The target is a glycerophosphodiester phosphodiesterase from Rummeliibacillus: MFRPLVFAHRGASAYALENSIDAFNLALELQADGIELDIQTTKDHIPIVVHDYNLRRLTGRNALVSNLTLEEIEMLKVGKIFIRKFRGPRILTFDEFLSWYSKHKIPLNVELKESFLKDDEALKFTVEKCKDIAGLHFSSFHSELLEKVKKLASNIETALIATKFLNWDRLDQLPFIDTIHANKSRYYKERYLDACLSQRKKCRFYNINGNESYIASPHKAVVGWITDYPEIVRSVQERASSEY

The starting binder is a nanobody: EVQLVESGGGLVEAGGSLRLSCVASGLASRLRQMAWFRQVPGQEREFVSHIDLSDGSTYYADSVKGRFTISRDNAKNAMYLQMNELKPDDTAVYYCAARNYFGSDVTGPELYNFWGQGTQVTVSS

This is the structural model for those sequences.
């Protein structure tokens, strides 16, 4: 009845363009339990599905998302530099993602980027659109955003993304946080996992590739894996359960 | 997508015991937290007990604390309620409830998105 859920990081992004419909469809085909994606707001306050604050890597445009309107962003194509001019998809709005999502209703991790700190109306409308989605959780590096989410909708799960500044001995000071998201290399250690368990927090780990020995026998605090390779991680879980 | 089926209800004399079972099917691996509620006709559903499926932590309504024990068996996709020292006031339809997310507020019926059909428990005096 319980195992850590496997979230496709920006979709099945090892095999398809990150944060695209193709990556999300491929995540379903590869039997990921859920999807992780990133949202941030444009100059004109529209949530769009993109990880980087600067669009150079994904579009060739050396500009911050926060300095562009949705219309300006809609002119850009996404993809590898040689192909994007001719075949690249556009950056999705969060509304376009939700239209796709309404047909699938799988576990969902939505990362709220820093622009929401200065955009209370966009946050309010985003939370309103998401409050009735079962199995959704918001993640962020910014605990203030997650506190605002809890004030807007107390039933939405919130996940704090750990940095070096997190005090793992005082997680009790974060009552508005349900889970911690953490880098496997720095934080998959008994000290941090036991700190979560003793303070009634759960953990999910990102940068999971499928070769980690603990996927088959996770620590009790672990409730999810975030991976570019959802099929590999799922196959390790399935093999571990079938051996008994 | 998730179905919950309760069993184990029945008629019992005051002071007796019953064990309720709730079996989850379908996408049961997505469940995170489960609970028992009960309802007397004409009244709202009342929280009884809660269990976290990841770490096994439990929470009880004051009216049942010390008499009822919630447990789970993740391998069998099952949740149980051991009810001891039953009183006539425990007579109700008992519902299994579940949700596919984590949260600290666990007592409101509106917080659960999957429900069983209910099983009748009748405690005679």

The site spans the target's first few residues (M1, F2, R3 and L5) and a neighbouring patch that includes A134, G135, E157, K202 and V223. The nanobody meets the first stretch with CDR1, CDR2 and framework residues N74 and N77. CDR3 covers the patch, while two CDR2 aspartates pair with the target's K202. Numbering is sequential along each chain.

All structures and effects here come from prediction rather than measurement, so real binding may differ. Each variant is compared with the template, the best design so far, which begins as the starting nanobody.

## Variant 1: L53A/S54G/F102N

In CDR2, L53 rests against the target's M1 and F2, and S54 against F2. In CDR3, F102 lies against E157, K202 and V223, and its backbone hydrogen-bonds to E157.

After these edits, the binder is predicted to show a large loss in affinity. No reliable pose emerges. All three side chains shrink, probably stripping packing from both parts of the site, though the blame cannot be divided.

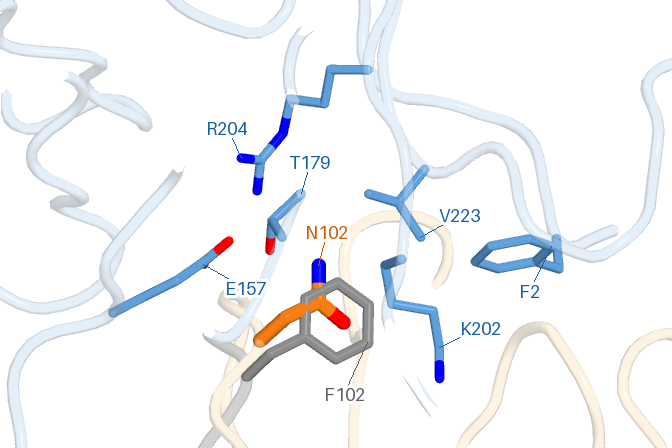
F102N beside target residues E157, K202 and V223, with the old side chain gray, the new one orange and the target blue. Throughout, dashed lines are the polar contacts of just the one model drawn; a bond that most other predictions lack is treated as absent in the text.

## Variant 2: M34L/N113M

M34 in CDR1 sits against the target's M1, while N113 in CDR3 only grazes A134.

The variant is expected to bind about as well as the template, which stays. L34 has no lasting contact, and M113 brushes N155. The pose shifts: binder R32 loses the target's R3 and L5, while D55 gains K220 and F102 gains F2. These trades may cancel out.

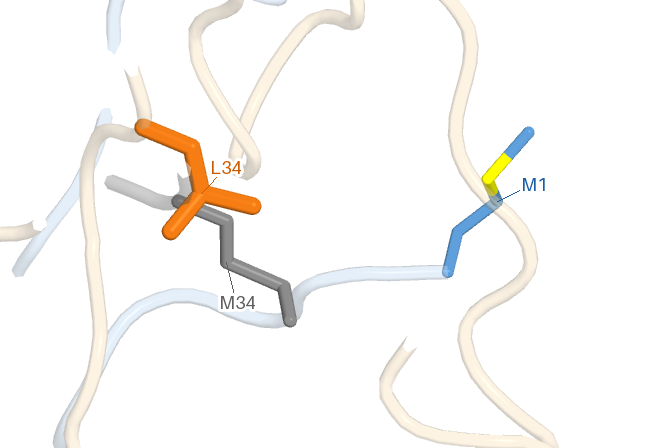
M34L with the target's M1.

## Variant 3: A28T/R32I

Both edits fall in CDR1. A28 skims the target's M1, and R32 lies along F2 and L5 and hydrogen-bonds to the backbone of R3.

The predicted call is no difference, so the template stays. T28 remains peripheral, and I32 keeps the F2 and L5 packing without the hydrogen bond. Binder N100 loses its contacts as F102 gains D178 and T179. Position 32 apparently can do without a positive charge against these nonpolar neighbours.

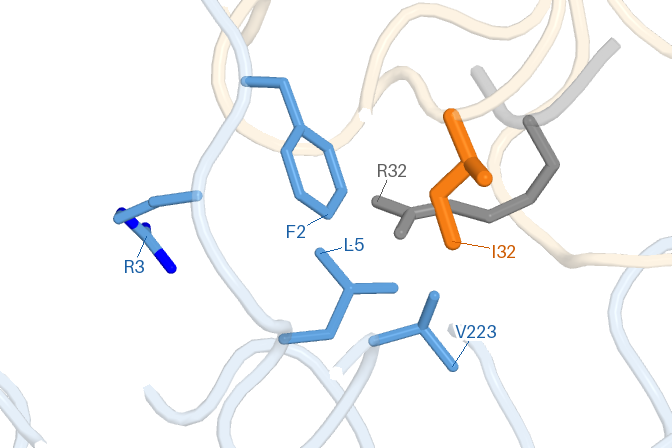
R32I among the target's F2, R3, L5 and V223.

## Variant 4: D52V/Y101F

D52 in CDR2 forms a salt bridge with the target's K202. Y101 in CDR3 lightly touches G135, N155 and E157.

Modelled affinity falls far below the template's, and the binder finds no dependable pose. The edits remove a charge and a hydroxyl from a fairly polar region. The lost salt bridge is the obvious suspect, but this pair cannot establish it as the cause.

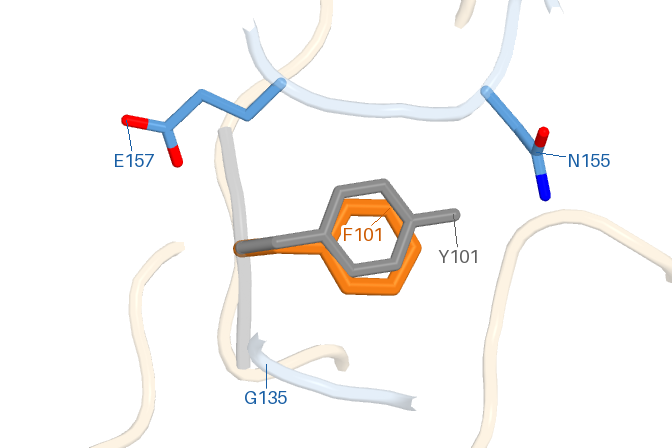
Y101F laid onto the template's pose, near the target's G135, N155 and E157.

## Variant 5: S29I/F102K/L111H

S29 in CDR1 skirts the target's M1, F2, R3 and L5. In CDR3, F102 lies against E157, K202 and V223, and L111 grazes N155.

This variant is predicted to bind far worse, with no convincing pose. A lysine at 102 could in principle pair with E157, but it also brings positive charge toward K202 and gives up the ring. Losing F102 is the feature shared with variant 1.

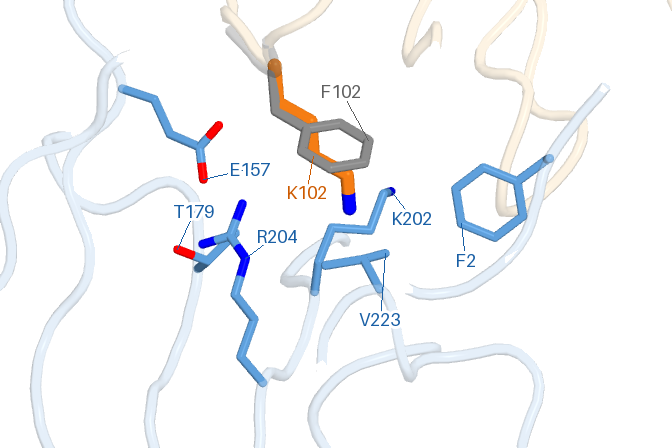
F102K laid onto the template's pose, beside the target's E157, K202, R204 and V223.

## Variant 6: L31H/Y101R

L31 in CDR1 has only glancing contact with the target's M1 and F2, as Y101 does with G135, N155 and E157.

The computed call is worse. H31 brushes F2, while R101 hydrogen-bonds to the backbones of I133 and N155 and leans on N155 and I156. However, the pose shifts, and binder R30, R32 and M34 lose P107, L5 and M1 respectively. New CDR3 bonds seem to come at the expense of CDR1's grip.

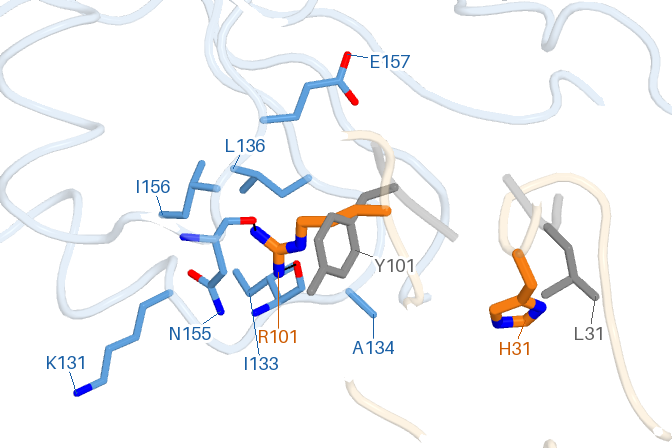
Y101R and L31H, with target residues including I133, N155, I156 and E157.

## Variant 7: R30S/D55T/Y101F

R30 in CDR1 rests on the target's P107, D55 in CDR2 forms a salt bridge with K202, and Y101 sits loosely by G135, N155 and E157.

The binder is expected to lose a great deal of affinity, and no trustworthy pose is found. As in variant 4, Y101F accompanies the removal of an aspartate. Either could be responsible, and R30S cannot be judged in this company.

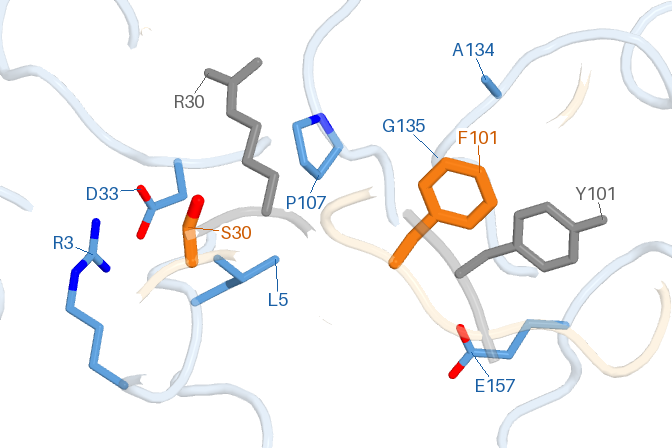
R30S and Y101F, with target residues including R3, P107, G135 and E157.

## Variant 8: A28E/M34A

Both CDR1 residues face the target's M1, A28 at its fringe and M34 pressed against it.

The variant is predicted to bind worse than the template. Neither new residue keeps a stable contact. Binder L53 also loses M1, N74 loses its backbone hydrogen bond to M1, and R32 its bond to R3. Since leucine was tolerated at 34, alanine may be too small to support this corner, although the new charge at 28 could also contribute.

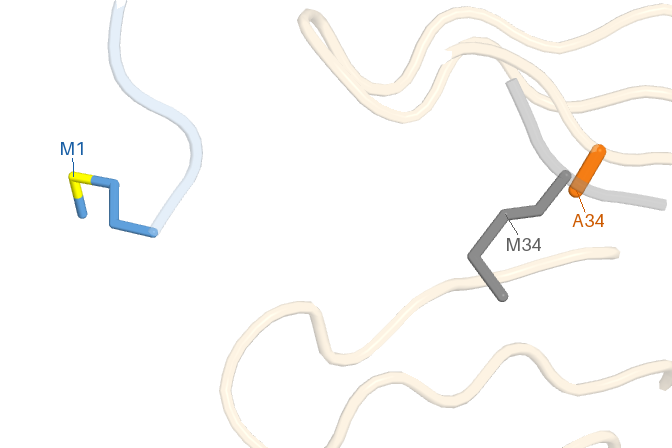
M34A with the target's M1.

## Variant 9: D52I/N100F

D52 pairs with the target's K202. N100 in CDR3 touches A134 and hydrogen-bonds to the backbone of G135.

The predicted call is no difference, and the template stays. I52 merely grazes K202, F100 lies across A134 and G135, and binder L31 settles against M1. The D52 salt bridge therefore looks dispensable, unless the new packing makes up for it. That moves suspicion in variant 4 toward Y101F.

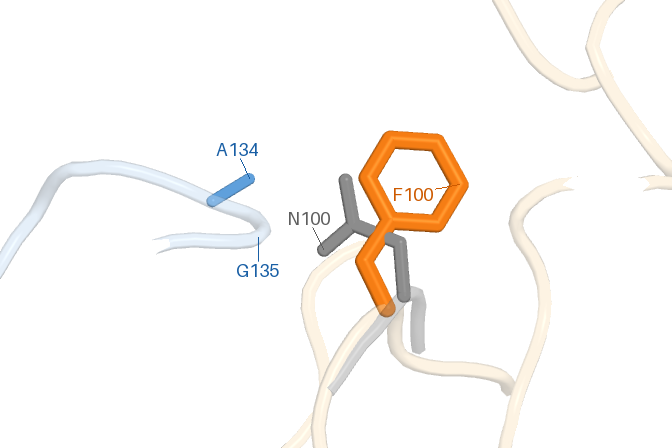
N100F beside the target's A134 and G135.

## Variant 10: D55L/F102P

Both old residues meet the target's K202, D55 through a salt bridge and F102 through packing that extends to E157 and V223.

Computed affinity drops sharply relative to the template, and the binder has no settled pose. Leucine cannot pair with a lysine's charge, and proline lacks both the aromatic ring and a backbone NH. K202 probably loses two partners at once.

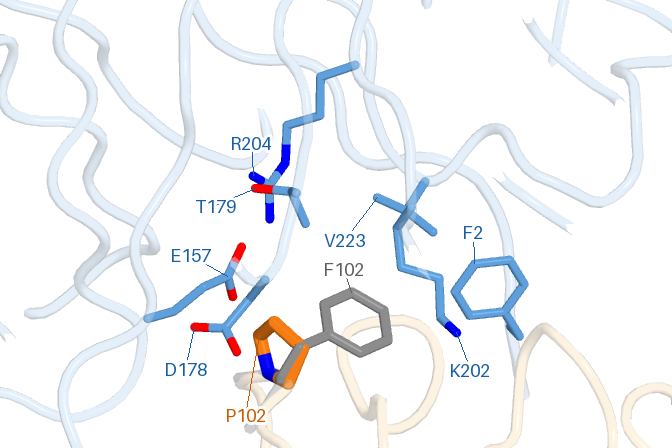
F102P laid onto the template's pose, near the target's E157, T179, K202 and V223.

## Variant 11: S29R/D55L/F102L

S29 borders the target's first residues, D55 pairs with K202, and F102 covers E157, K202 and V223.

The variant is modelled as binding far worse, again without a reliable pose. Leucine keeps position 102 hydrophobic, but that is not enough in this combination. The missing charge at 55 could equally explain the result, and R29 may be repelled by the target's R3.

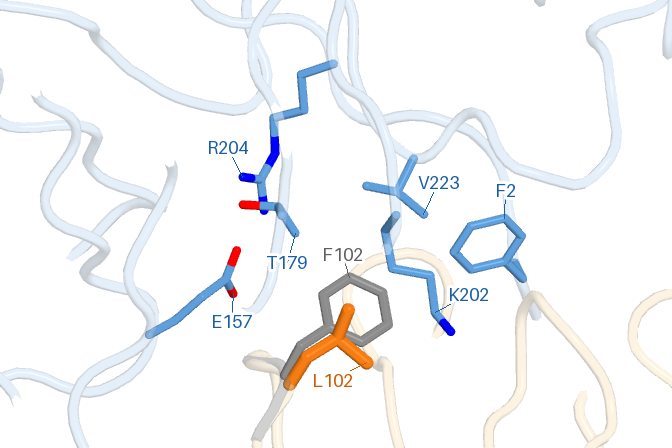
F102L laid onto the template's pose, near the target's E157, T179, K202 and V223.

## Variant 12: S104N/L111Q

These CDR3 residues lie at the rim, S104 just reaching the target's D178 and L111 just reaching N155.

The predicted call is better, and this variant becomes the template. N104 brushes P175, D178 and R200, Q111 brushes S154 and N155, and binder Y101 now rests against N155. Amides plausibly suit this polar edge, though such light contacts explain the gain only in part.

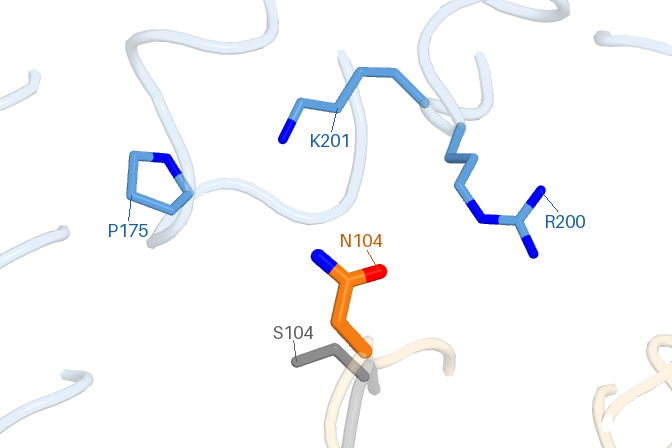
S104N near the target's P175, R200 and K201.

## Variant 13: R30S/R32Q

In the current template, R30 lies against the target's I106 and P107. R32 contacts F2 and L5 and hydrogen-bonds to the backbones of R3 and V223.

The binder is predicted to gain greatly in affinity, and both edits are carried forward. S30 skims R3, L5 and D33, while Q32 keeps the F2 and L5 packing and the R3 bond. Binder S29 now touches and hydrogen-bonds to R3, and S54 bonds to the backbone of K220, though M34 and N100 lose contacts.

Removing two bulky positive side chains may let CDR1 settle closer to the target's positive R3. Neither edit is isolated, but R30S now seems an unlikely culprit in variant 7.

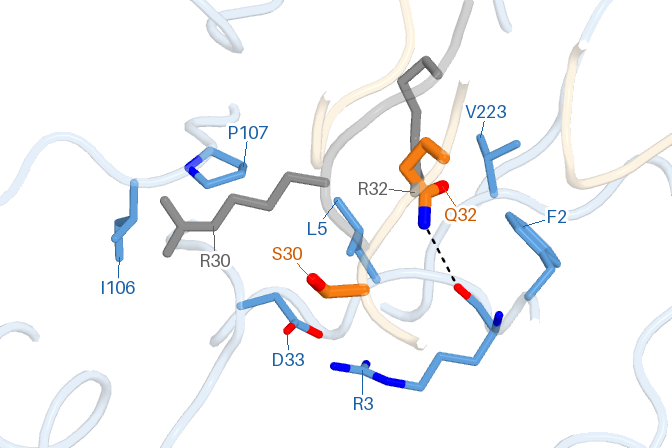
R32Q and R30S among target residues including F2, R3, L5, D33 and P107.

## Variant 14: L53Y/N100I

L53 rests against the target's F2, and N100 now only grazes L5 and P107.

This variant is expected to bind far worse than the template. Y53 hardly reaches F2, and I100 lies on A134 and G135. The pose shifts: binder Y101 gains contacts with N155 and E157, but S29 and Q32 lose their bonds to R3. Since phenylalanine was tolerated at 100, an oversized Y53 is the likelier cause, though isoleucine's branching could matter too.

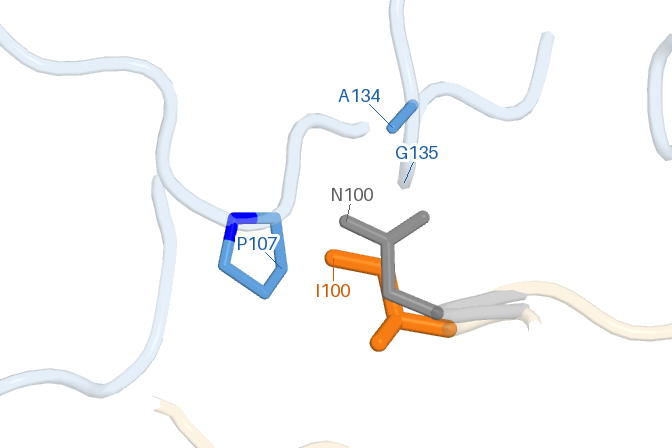
N100I, with the old binder laid onto the new pose, near the target's P107, A134 and G135.

## Variant 15: D52W/D105T/N113L

D52 still pairs with the target's K202, while D105 and N113 in CDR3 have no lasting target contact.

The computed call is better, and the edits join the template. W52 makes no stable contact, T105 brushes S154 and N155, and L113 grazes A134. Binder S54 gives up its hydrogen bonds to K202 and K220. Meanwhile, S29 gains a backbone bond to F2, N74 adds one to M1's backbone, and M34 regains M1. The new side chains touch too little to explain the gain, which may come indirectly from a closer hold on the target's first residues.

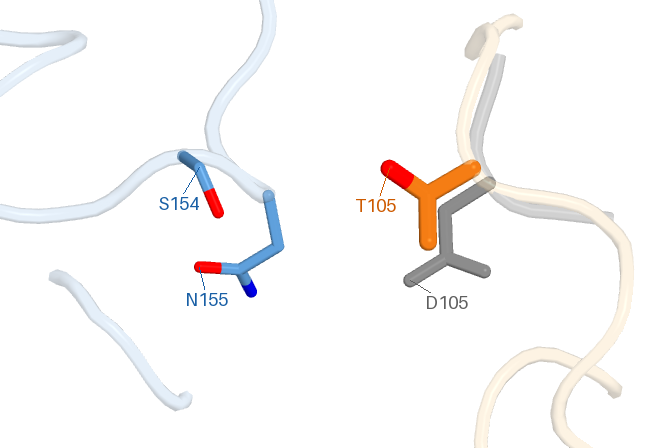
D105T near the target's S154 and N155.

## What this target wants

The best design is variant 15, which carries R30S/R32Q/D52W/S104N/D105T/L111Q/N113L. It has a confidently modelled interface and is predicted to bind far better than the start.

Its sequence is: EVQLVESGGGLVEAGGSLRLSCVASGLASSLQQMAWFRQVPGQEREFVSHIWLSDGSTYYADSVKGRFTISRDNAKNAMYLQMNELKPDDTAVYYCAARNYFGNTVTGPEQYLFWGQGTQVTVSS

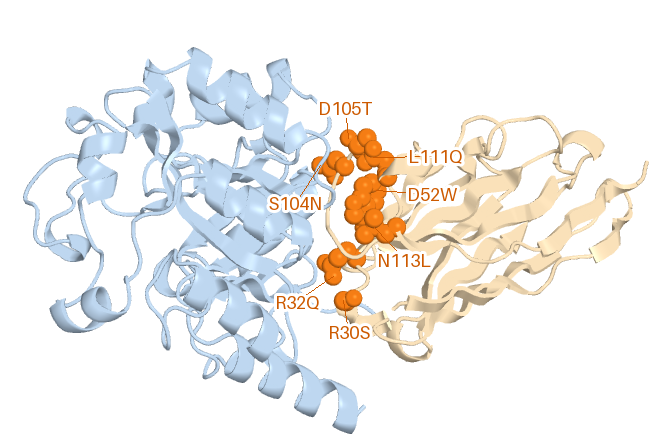
The whole final complex, with the target pale blue, the binder pale orange and side chains that differ from the start as orange spheres.

The predictions favor a close hold on the target's first residues. Binder S29, Q32, N74 and N77 hydrogen-bond to the backbone of M1 through R3, while M34 and L53 supply medium-sized hydrophobic side chains against M1 and F2. Small or neutral polar residues suit positions 29, 30 and 32, and the largest predicted gain comes from replacing both CDR1 arginines.

Around the target's K202, the predictions favor an acid at binder position 55 and a phenylalanine at 102, which also covers E157, T179 and V223. Tyrosine is preferred at 101, over A134 and G135. Amides suit the rim at 104 and 111, with N104 ultimately hydrogen-bonding to D178. The salt bridge from position 52 appears optional.

The edits to avoid are replacements of L53, D55, Y101 or F102. Every variant containing one is predicted to bind worse, although each also carries other edits. New CDR3 contacts are likewise disfavored when they come with a looser hold on the target's first residues.